An antibody Fv against nitrate reductase from Hyphomicrobiales

The target was nitrate reductase from Hyphomicrobiales, possibly a single domain of it: MALFGFGTRRPAADQGAREAIVAWVRHHGGLADPVVVKASEIVCADPVCPGTETVILILAPGRPTRAVKVARPMPEVTEADVIAALAGEGAPSEP

The starting Fv, with heavy (HC) and light (LC) chains each numbered sequentially, was: VH: QVQLQESGPGLVKPSQTLSLTCSFSGFSLSDAGATVGWIRQPSGKGLEWLAYISSNDRIVYNPSLKSRLTISKDTSKNQVSLKITSVTAADTAVYFCARLEFNLFSYWGQGTLVTVSS VL: DIQMTQSTSSLSASVGDRVTITCRASQRIDFALAWYQQKPGKAVKLLIYYADILQSGVPSRFSGSGSGTDYTLTISSLQQEDFATYFCQQGMRLPFTFGQGTKLEIK

Structure prediction before any mutation:
Amino acid sequence: MALFGFGTRRPAADQGAREAIVAWVRHHGGLADPVVVKASEIVCADPVCPGTETVILILAPGRPTRAVKVARPMPEVTEADVIAALAGEGAPSEP
Amino acid sequence: QVQLQESGPGLVKPSQTLSLTCSFSGFSLSDAGATVGWIRQPSGKGLEWLAYISSNDRIVYNPSLKSRLTISKDTSKNQVSLKITSVTAADTAVYFCARLEFNLFSYWGQGTLVTVSS
Amino acid sequence: DIQMTQSTSSLSASVGDRVTITCRASQRIDFALAWYQQKPGKAVKLLIYYADILQSGVPSRFSGSGSGTDYTLTISSLQQEDFATYFCQQGMRLPFTFGQGTKLEIK
Repeated sequence: MALFGFGTRRPAADQGAREAIVAWVRHHGGLADPVVVKASEIVCADPVCPGTETVILILAPGRPTRAVKVARPMPEVTEADVIAALAGEGAPSEP
Repeated sequence: QVQLQESGPGLVKPSQTLSLTCSFSGFSLSDAGATVGWIRQPSGKGLEWLAYISSNDRIVYNPSLKSRLTISKDTSKNQVSLKITSVTAADTAVYFCARLEFNLFSYWGQGTLVTVSS
Repeated sequence: DIQMTQSTSSLSASVGDRVTITCRASQRIDFALAWYQQKPGKAVKLLIYYADILQSGVPSRFSGSGSGTDYTLTISSLQQEDFATYFCQQGMRLPFTFGQGTKLEIK
């Protein structure tokens, strides 16, 4: 039984992958309304990643752009991936 | 303040090897993820990406030119070099080096003209 | 390879005009697009990255928009120093590719 009342909510699944990622980033990052979040797919720069990856850009007014990455194409990114990416911001950048 | 500057021979004869050096400041090739690439522009034509090299020695070449290109770095000098073998008149261009960040070129040098002529 | 097409090679305008320069990708590039400004003898300058994010130090009269295959650079009120050549570049797929350029000339 769904305890959340979400039974009537219907996000656009394939068109909504970017929107879902942005919503997860805003929620788990605790981001205020003026902060802009953008998600984009690009070819992987890492030699062990043979496909595409998702770049997440976080733009707070007056602050440098923050970028985090998920080594999955956008449709394959999960909420857990987003949580891990935000928590791992001190992890080695591209190696 | 990020700055890059190219140096090259100016004039190269056909069939010889063209050698270019990019010197830069404001970041280091020891910085994690630091990446420098080369782009060229033949006179009156568009820009063509050639190669990049990263701090972890990842090297990527444009497949159309891969057999003739060699990119290398000297981290202690903050320099990146490019060699192009067996040059022809088609290699006459202005050559730029640039910092690559998230697959886009954030800072560029002024460019250096190389002419391939008999 | 992804071909980037700037359909206009040259554009004449006056100081104060609103100018729009277009760039089309041969396939979807998912916002992995930059706009550059080139003046003779000077370093190429990044203006806009990831389709619509303004690079630090670039005047706010510059803006970018677009999605999928169609992208635009807009200068809201053209200044004397804005006469230059403008290029787009995609970063979604290797090889990285550039538009042919649009030269913005004083009328």

Every structure and effect on binding described here was computed, and should be read as a plausible estimate rather than a measurement.

The first mutant, LC Y50R in CDR-L2, was predicted to bind more weakly than the starting baseline. The tyrosine had rested against target K38, S40, I42 and L57, with its backbone hydrogen-bonded to K38. The mutant could not be placed reliably, but arginine probably suited this partly hydrophobic, lysine-flanked patch poorly.

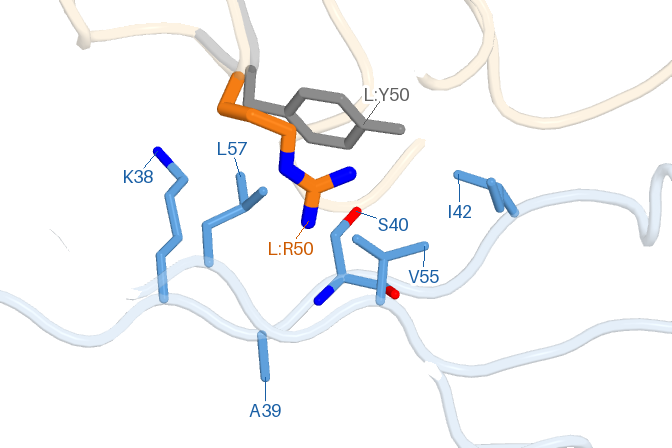
LC Y50R laid onto the baseline pose near target K38, S40, I42 and L57, with the old side chain gray, the new one orange and target residues blue. In every panel, a dashed line is a polar contact in that particular model; the text goes by what most predictions agree on, which may be fewer bonds.

With LC D30R, in CDR-L1, computed binding went down. The aspartate had formed a salt bridge with target R18 and hydrogen bonds to the E41 backbone and, through its own backbone, to S40. No dependable pose emerged, though reversing the charge would be expected to turn attraction to R18 into repulsion.

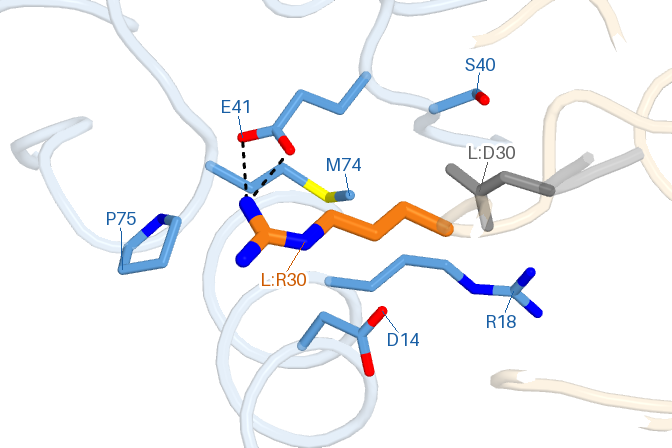
LC D30R with target R18, S40, E41 and M74.

The framework change LC Y49A left predicted binding essentially unchanged and was not kept. A hydrogen bond to target T65 disappeared, the Fv shifted, and HC Y52 came against target A45. Either the bond contributed little or the rearrangement made up for it.

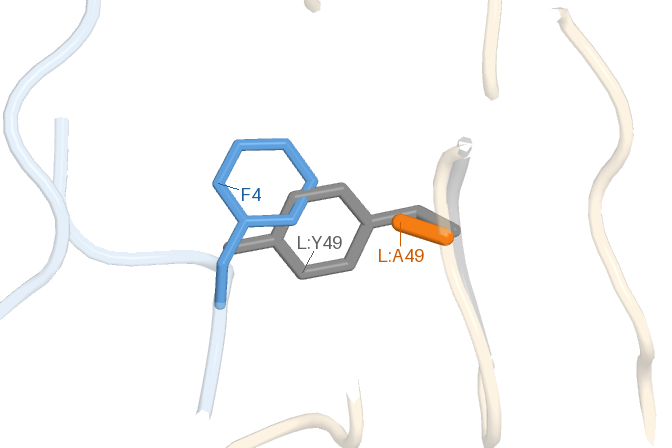
LC Y49A near target F4, with the baseline laid onto the new pose.

LC D30V gave a predicted loss. Its geometry was uncertain, but valine could supply neither the salt bridge to target R18 nor a side-chain hydrogen bond. Since a neutral replacement also fell short, the aspartate's own interactions appeared to matter.

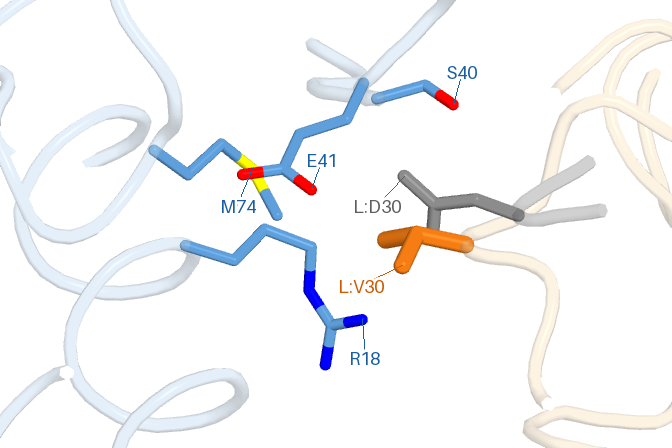
LC D30V with target R18, S40, E41 and M74.

Predicted binding was reduced by LC Y50H. There was no trustworthy pose to inspect, but the smaller, more polar ring may have covered target I42 and L57 less well than tyrosine did.

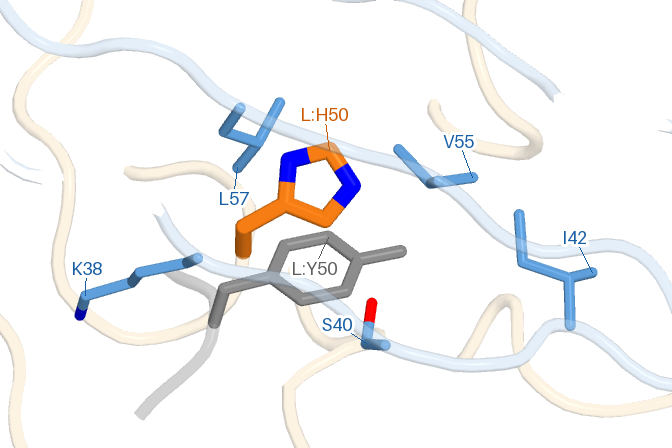
LC Y50H with target K38, S40, I42 and L57.

LC F31D, in CDR-L1, produced a predicted gain and became the baseline. Phenylalanine had lain against target R18 and K38, both positively charged, whereas aspartate formed a salt bridge with K38. HC Y52 also gained contact with target A45. A complementary charge seemed to serve this basic patch better than an aromatic ring.

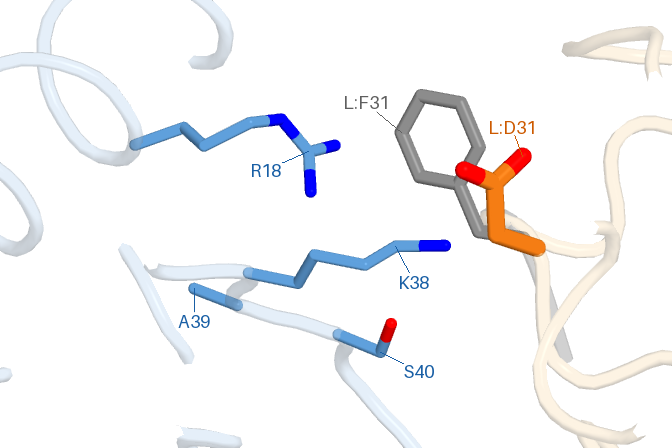
LC F31D with target R18, K38, A39 and S40.

With LC G91N, in CDR-L3, the modelled interface deteriorated sharply. The glycine had only grazed target I42 and V43, and the mutant had no well-defined pose. There may have been no room for a side chain, or the loop may have needed glycine's backbone freedom.

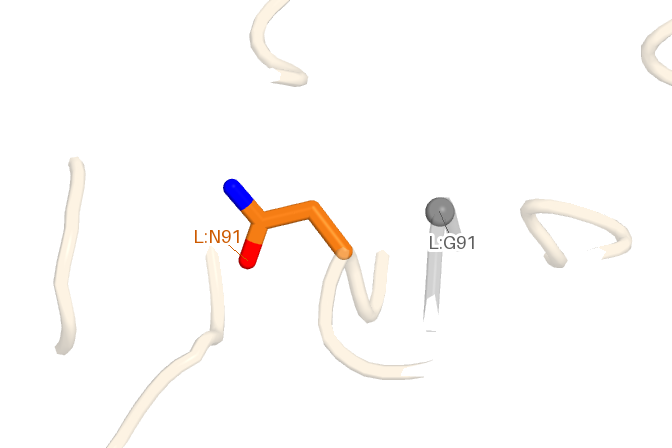
LC G91N, with no target residue near enough to be drawn.

LC A32K, in CDR-L1, caused a large predicted loss. Alanine had sat just within reach of target I42. The lysine could not be located with confidence, but a long, charged side chain was probably hard to accommodate beside that hydrophobic residue.

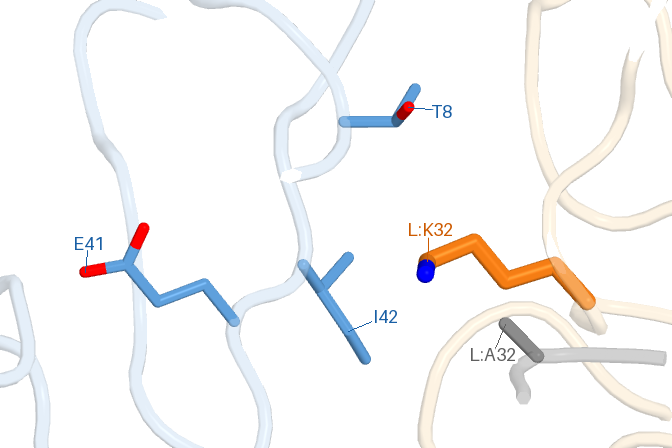
LC A32K with target T8, E41 and I42.

LC A32L was predicted to bind far more weakly. It too lacked a reliable pose. Because hydrophobic leucine shared the fate of lysine, size was a likelier obstacle than charge alone, and alanine's light contact with target I42 apparently did not signal space to fill.

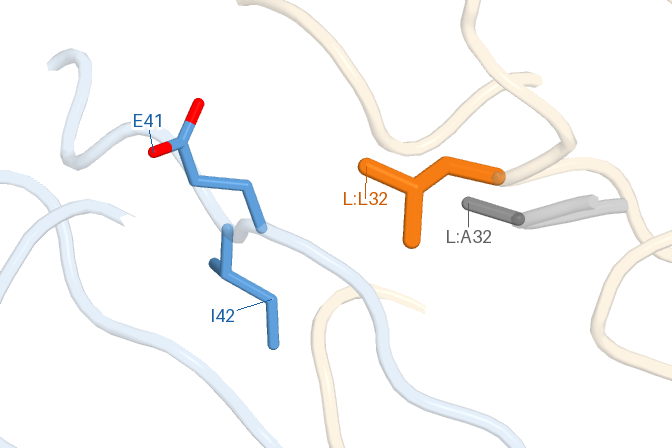
LC A32L with target E41 and I42.

With HC T35I, in CDR-H1, computed binding went up, and the change was carried forward. Threonine had made no consistent contact, while isoleucine just reached target A45. Meanwhile HC N56 lost a hydrogen bond to target D46, and LC Y50 lost its packing against target I42. These contacts did not readily explain the gain.

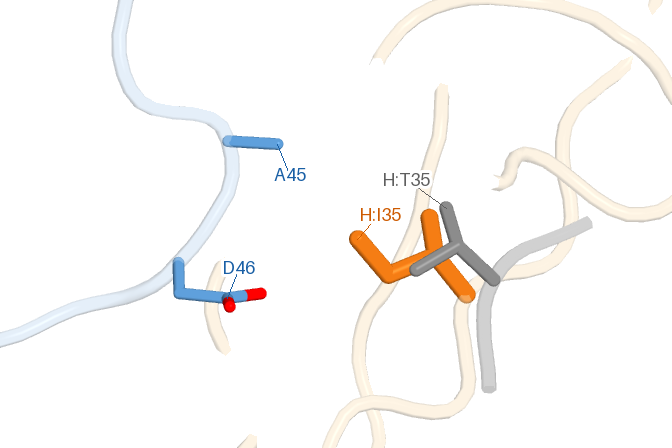
HC T35I with target A45 and D46.

The mutant combining HC I35L/N56R with LC M92Y/R93G improved predicted binding and became the baseline. In CDR-L3, LC Y92 kept the backbone-to-backbone hydrogen bond that methionine had made with target V43 and added packing against E41. LC G93, like the arginine before it, only brushed V43, and LC Y50 regained target I42. HC L35 remained at the fringe of target A45, while HC R56 in CDR-H2 gave up the asparagine's contact with target P47. Broader coverage of the target strand by the new tyrosine was a plausible contributor, but none of the changes was tested alone.

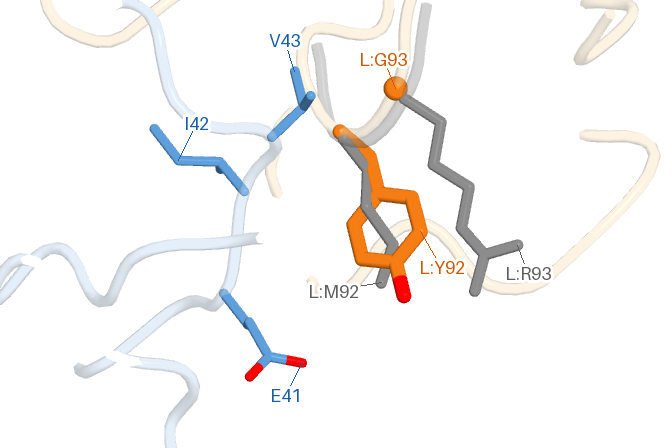
LC M92Y/R93G with target E41, I42 and V43.

HC F102L/L104H together with LC G93R/L94A brought a large predicted loss. In CDR-H3, HC L102 still met target V55 and K69 but lacked the phenylalanine's contact with A67, and HC position 104 had no lasting contact before or after. LC R93 leaned on target V43, whereas LC A94 lost the leucine's hold on V43 and only skimmed A45. The Fv shifted, separating HC Y52 from target A45 and HC R58 from P47, while HC V60 met A45 and LC Y92 met I42. Shrinking the hydrophobic side chains may have been responsible, though the effects could not be separated.

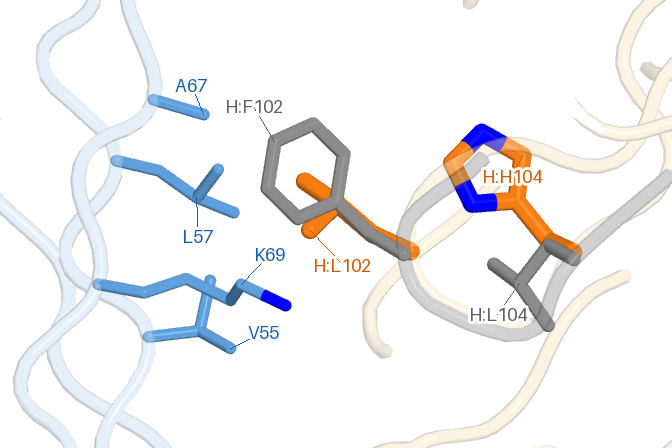
HC F102L/L104H with target V55, L57, A67 and K69.

For HC R58S/I59N/F102I with LC Y50E, computed binding went down steeply. In CDR-H2, HC R58 had packed against target D46 and P47 and formed a salt bridge with D46. Serine hardly reached either, and HC N59 lost the isoleucine's faint contact with P47. HC I102 kept target V55 but exchanged A67 and K69 for L57. LC E50 retained the backbone bond to target K38 and contact with L57, and hydrogen-bonded to S40, but no longer covered I42. LC D30 also lost its bond to S40. The missing salt bridge and aromatic surfaces could each have contributed.

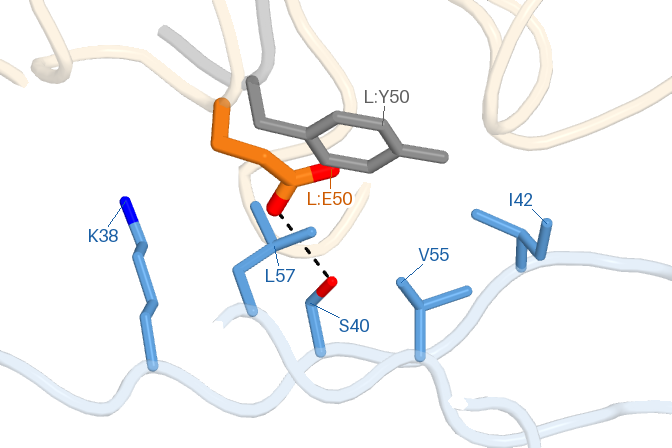
LC Y50E with target K38, S40, I42 and L57.

LC L94I, in CDR-L3, greatly reduced predicted binding. Isoleucine still lay against target V43, but the pose shifted and LC I53 lost contact with target L57. The contacts changed little for so large an effect. Branching closer to the backbone may have altered how the loop sat.

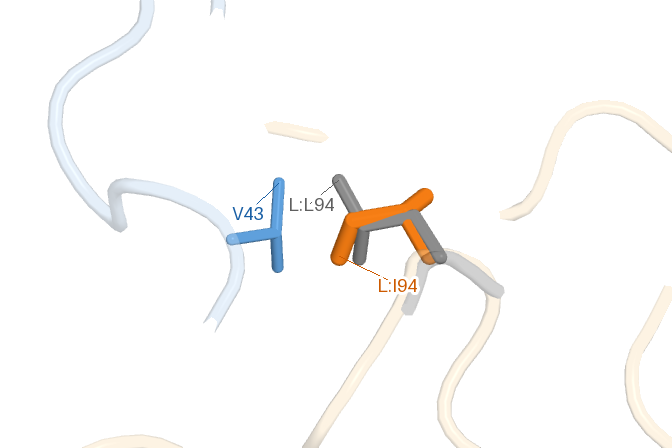
LC L94I at target V43, with the baseline laid onto the new pose.

The modelled interface deteriorated severely with LC L94G. Glycine barely reached target V43 and A45. As the Fv moved, HC Y52 lost its hydrogen bond and packing with A45, and HC R58 its packing with D46. New contacts from HC V60 to target D46 and LC D31 to target K38 did not compensate. Together with the isoleucine mutant, this suggested that leucine's particular shape helped position both chains.

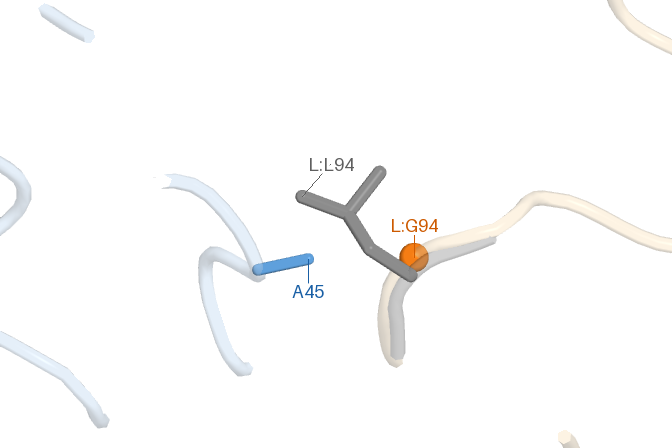
LC L94G near target A45, with the baseline laid onto the new pose.

LC D30H was predicted to bind much more weakly. Histidine rested on target E41 but lost the salt bridge to R18 and the hydrogen bonds to S40 and E41. Added packing of LC D31 and Y50 against target K38 did not offset this. As with arginine and valine, the likely cause was removal of a well-placed carboxylate.

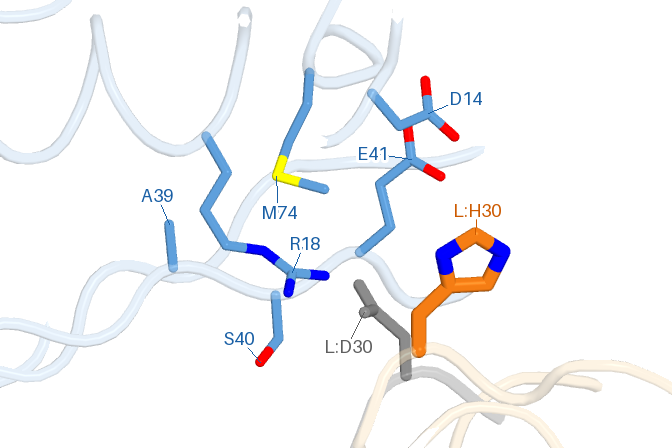
LC D30H with target R18, S40, E41 and M74.

HC L35G/N103D with LC D52S/G91S gave a large predicted loss. HC N103 in CDR-H3 had lain against target I42 and hydrogen-bonded to the V43 backbone, and LC D52 in CDR-L2 had formed a salt bridge with target K38. HC L35 and LC G91 had made only marginal contacts. Disrupted polar pairing or crowding at LC position 91 was conceivable, but without a credible pose or separate tests the cause remained open.

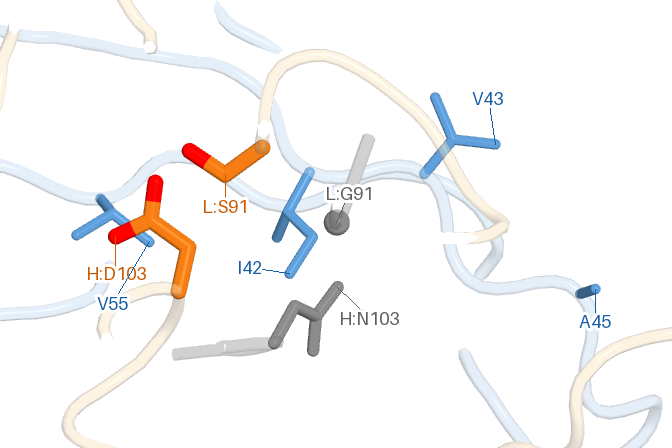
HC N103D and LC G91S with target I42, V43, A45 and V55.

The best design overall carried HC T35L/N56R and LC F31D/M92Y/R93G. It had a confidently modelled interface and was predicted to bind far more tightly than the start. Its sequence was: VH: QVQLQESGPGLVKPSQTLSLTCSFSGFSLSDAGALVGWIRQPSGKGLEWLAYISSRDRIVYNPSLKSRLTISKDTSKNQVSLKITSVTAADTAVYFCARLEFNLFSYWGQGTLVTVSS VL: DIQMTQSTSSLSASVGDRVTITCRASQRIDDALAWYQQKPGKAVKLLIYYADILQSGVPSRFSGSGSGTDYTLTISSLQQEDFATYFCQQGYGLPFTFGQGTKLEIK

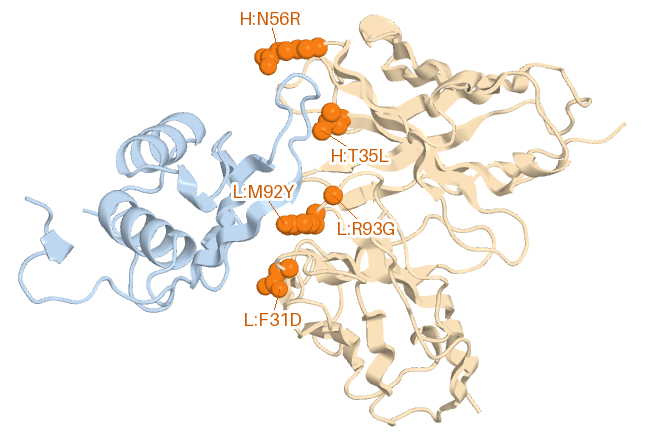
The final complex, with the target pale blue, the Fv pale orange and side chains differing from the start as orange spheres.

The predictions favored a binder that followed the target strand from K38 to V43 and the loop beyond it. At the basic end they favored aspartates, most clearly LC D30 facing target R18, with LC D52 paired to K38. Aspartate was also preferred to phenylalanine at LC position 31, although its salt bridge did not persist in the final model. Along the strand they favored tyrosine at LC position 50, over target I42 and L57, and specifically leucine at LC position 94, against V43.

The favored design also had LC Y92 and HC N103 bonded to the target V43 backbone, HC F102 across V55, A67 and K69, and HC Y52 and R58 on the loop from A45 to P47, though none of these was tested singly. LC Y49 appeared dispensable. The predictions argued against losing the carboxylate at LC position 30, putting arginine or histidine at 50, reshaping 94, or enlarging the small LC residues A32 and G91.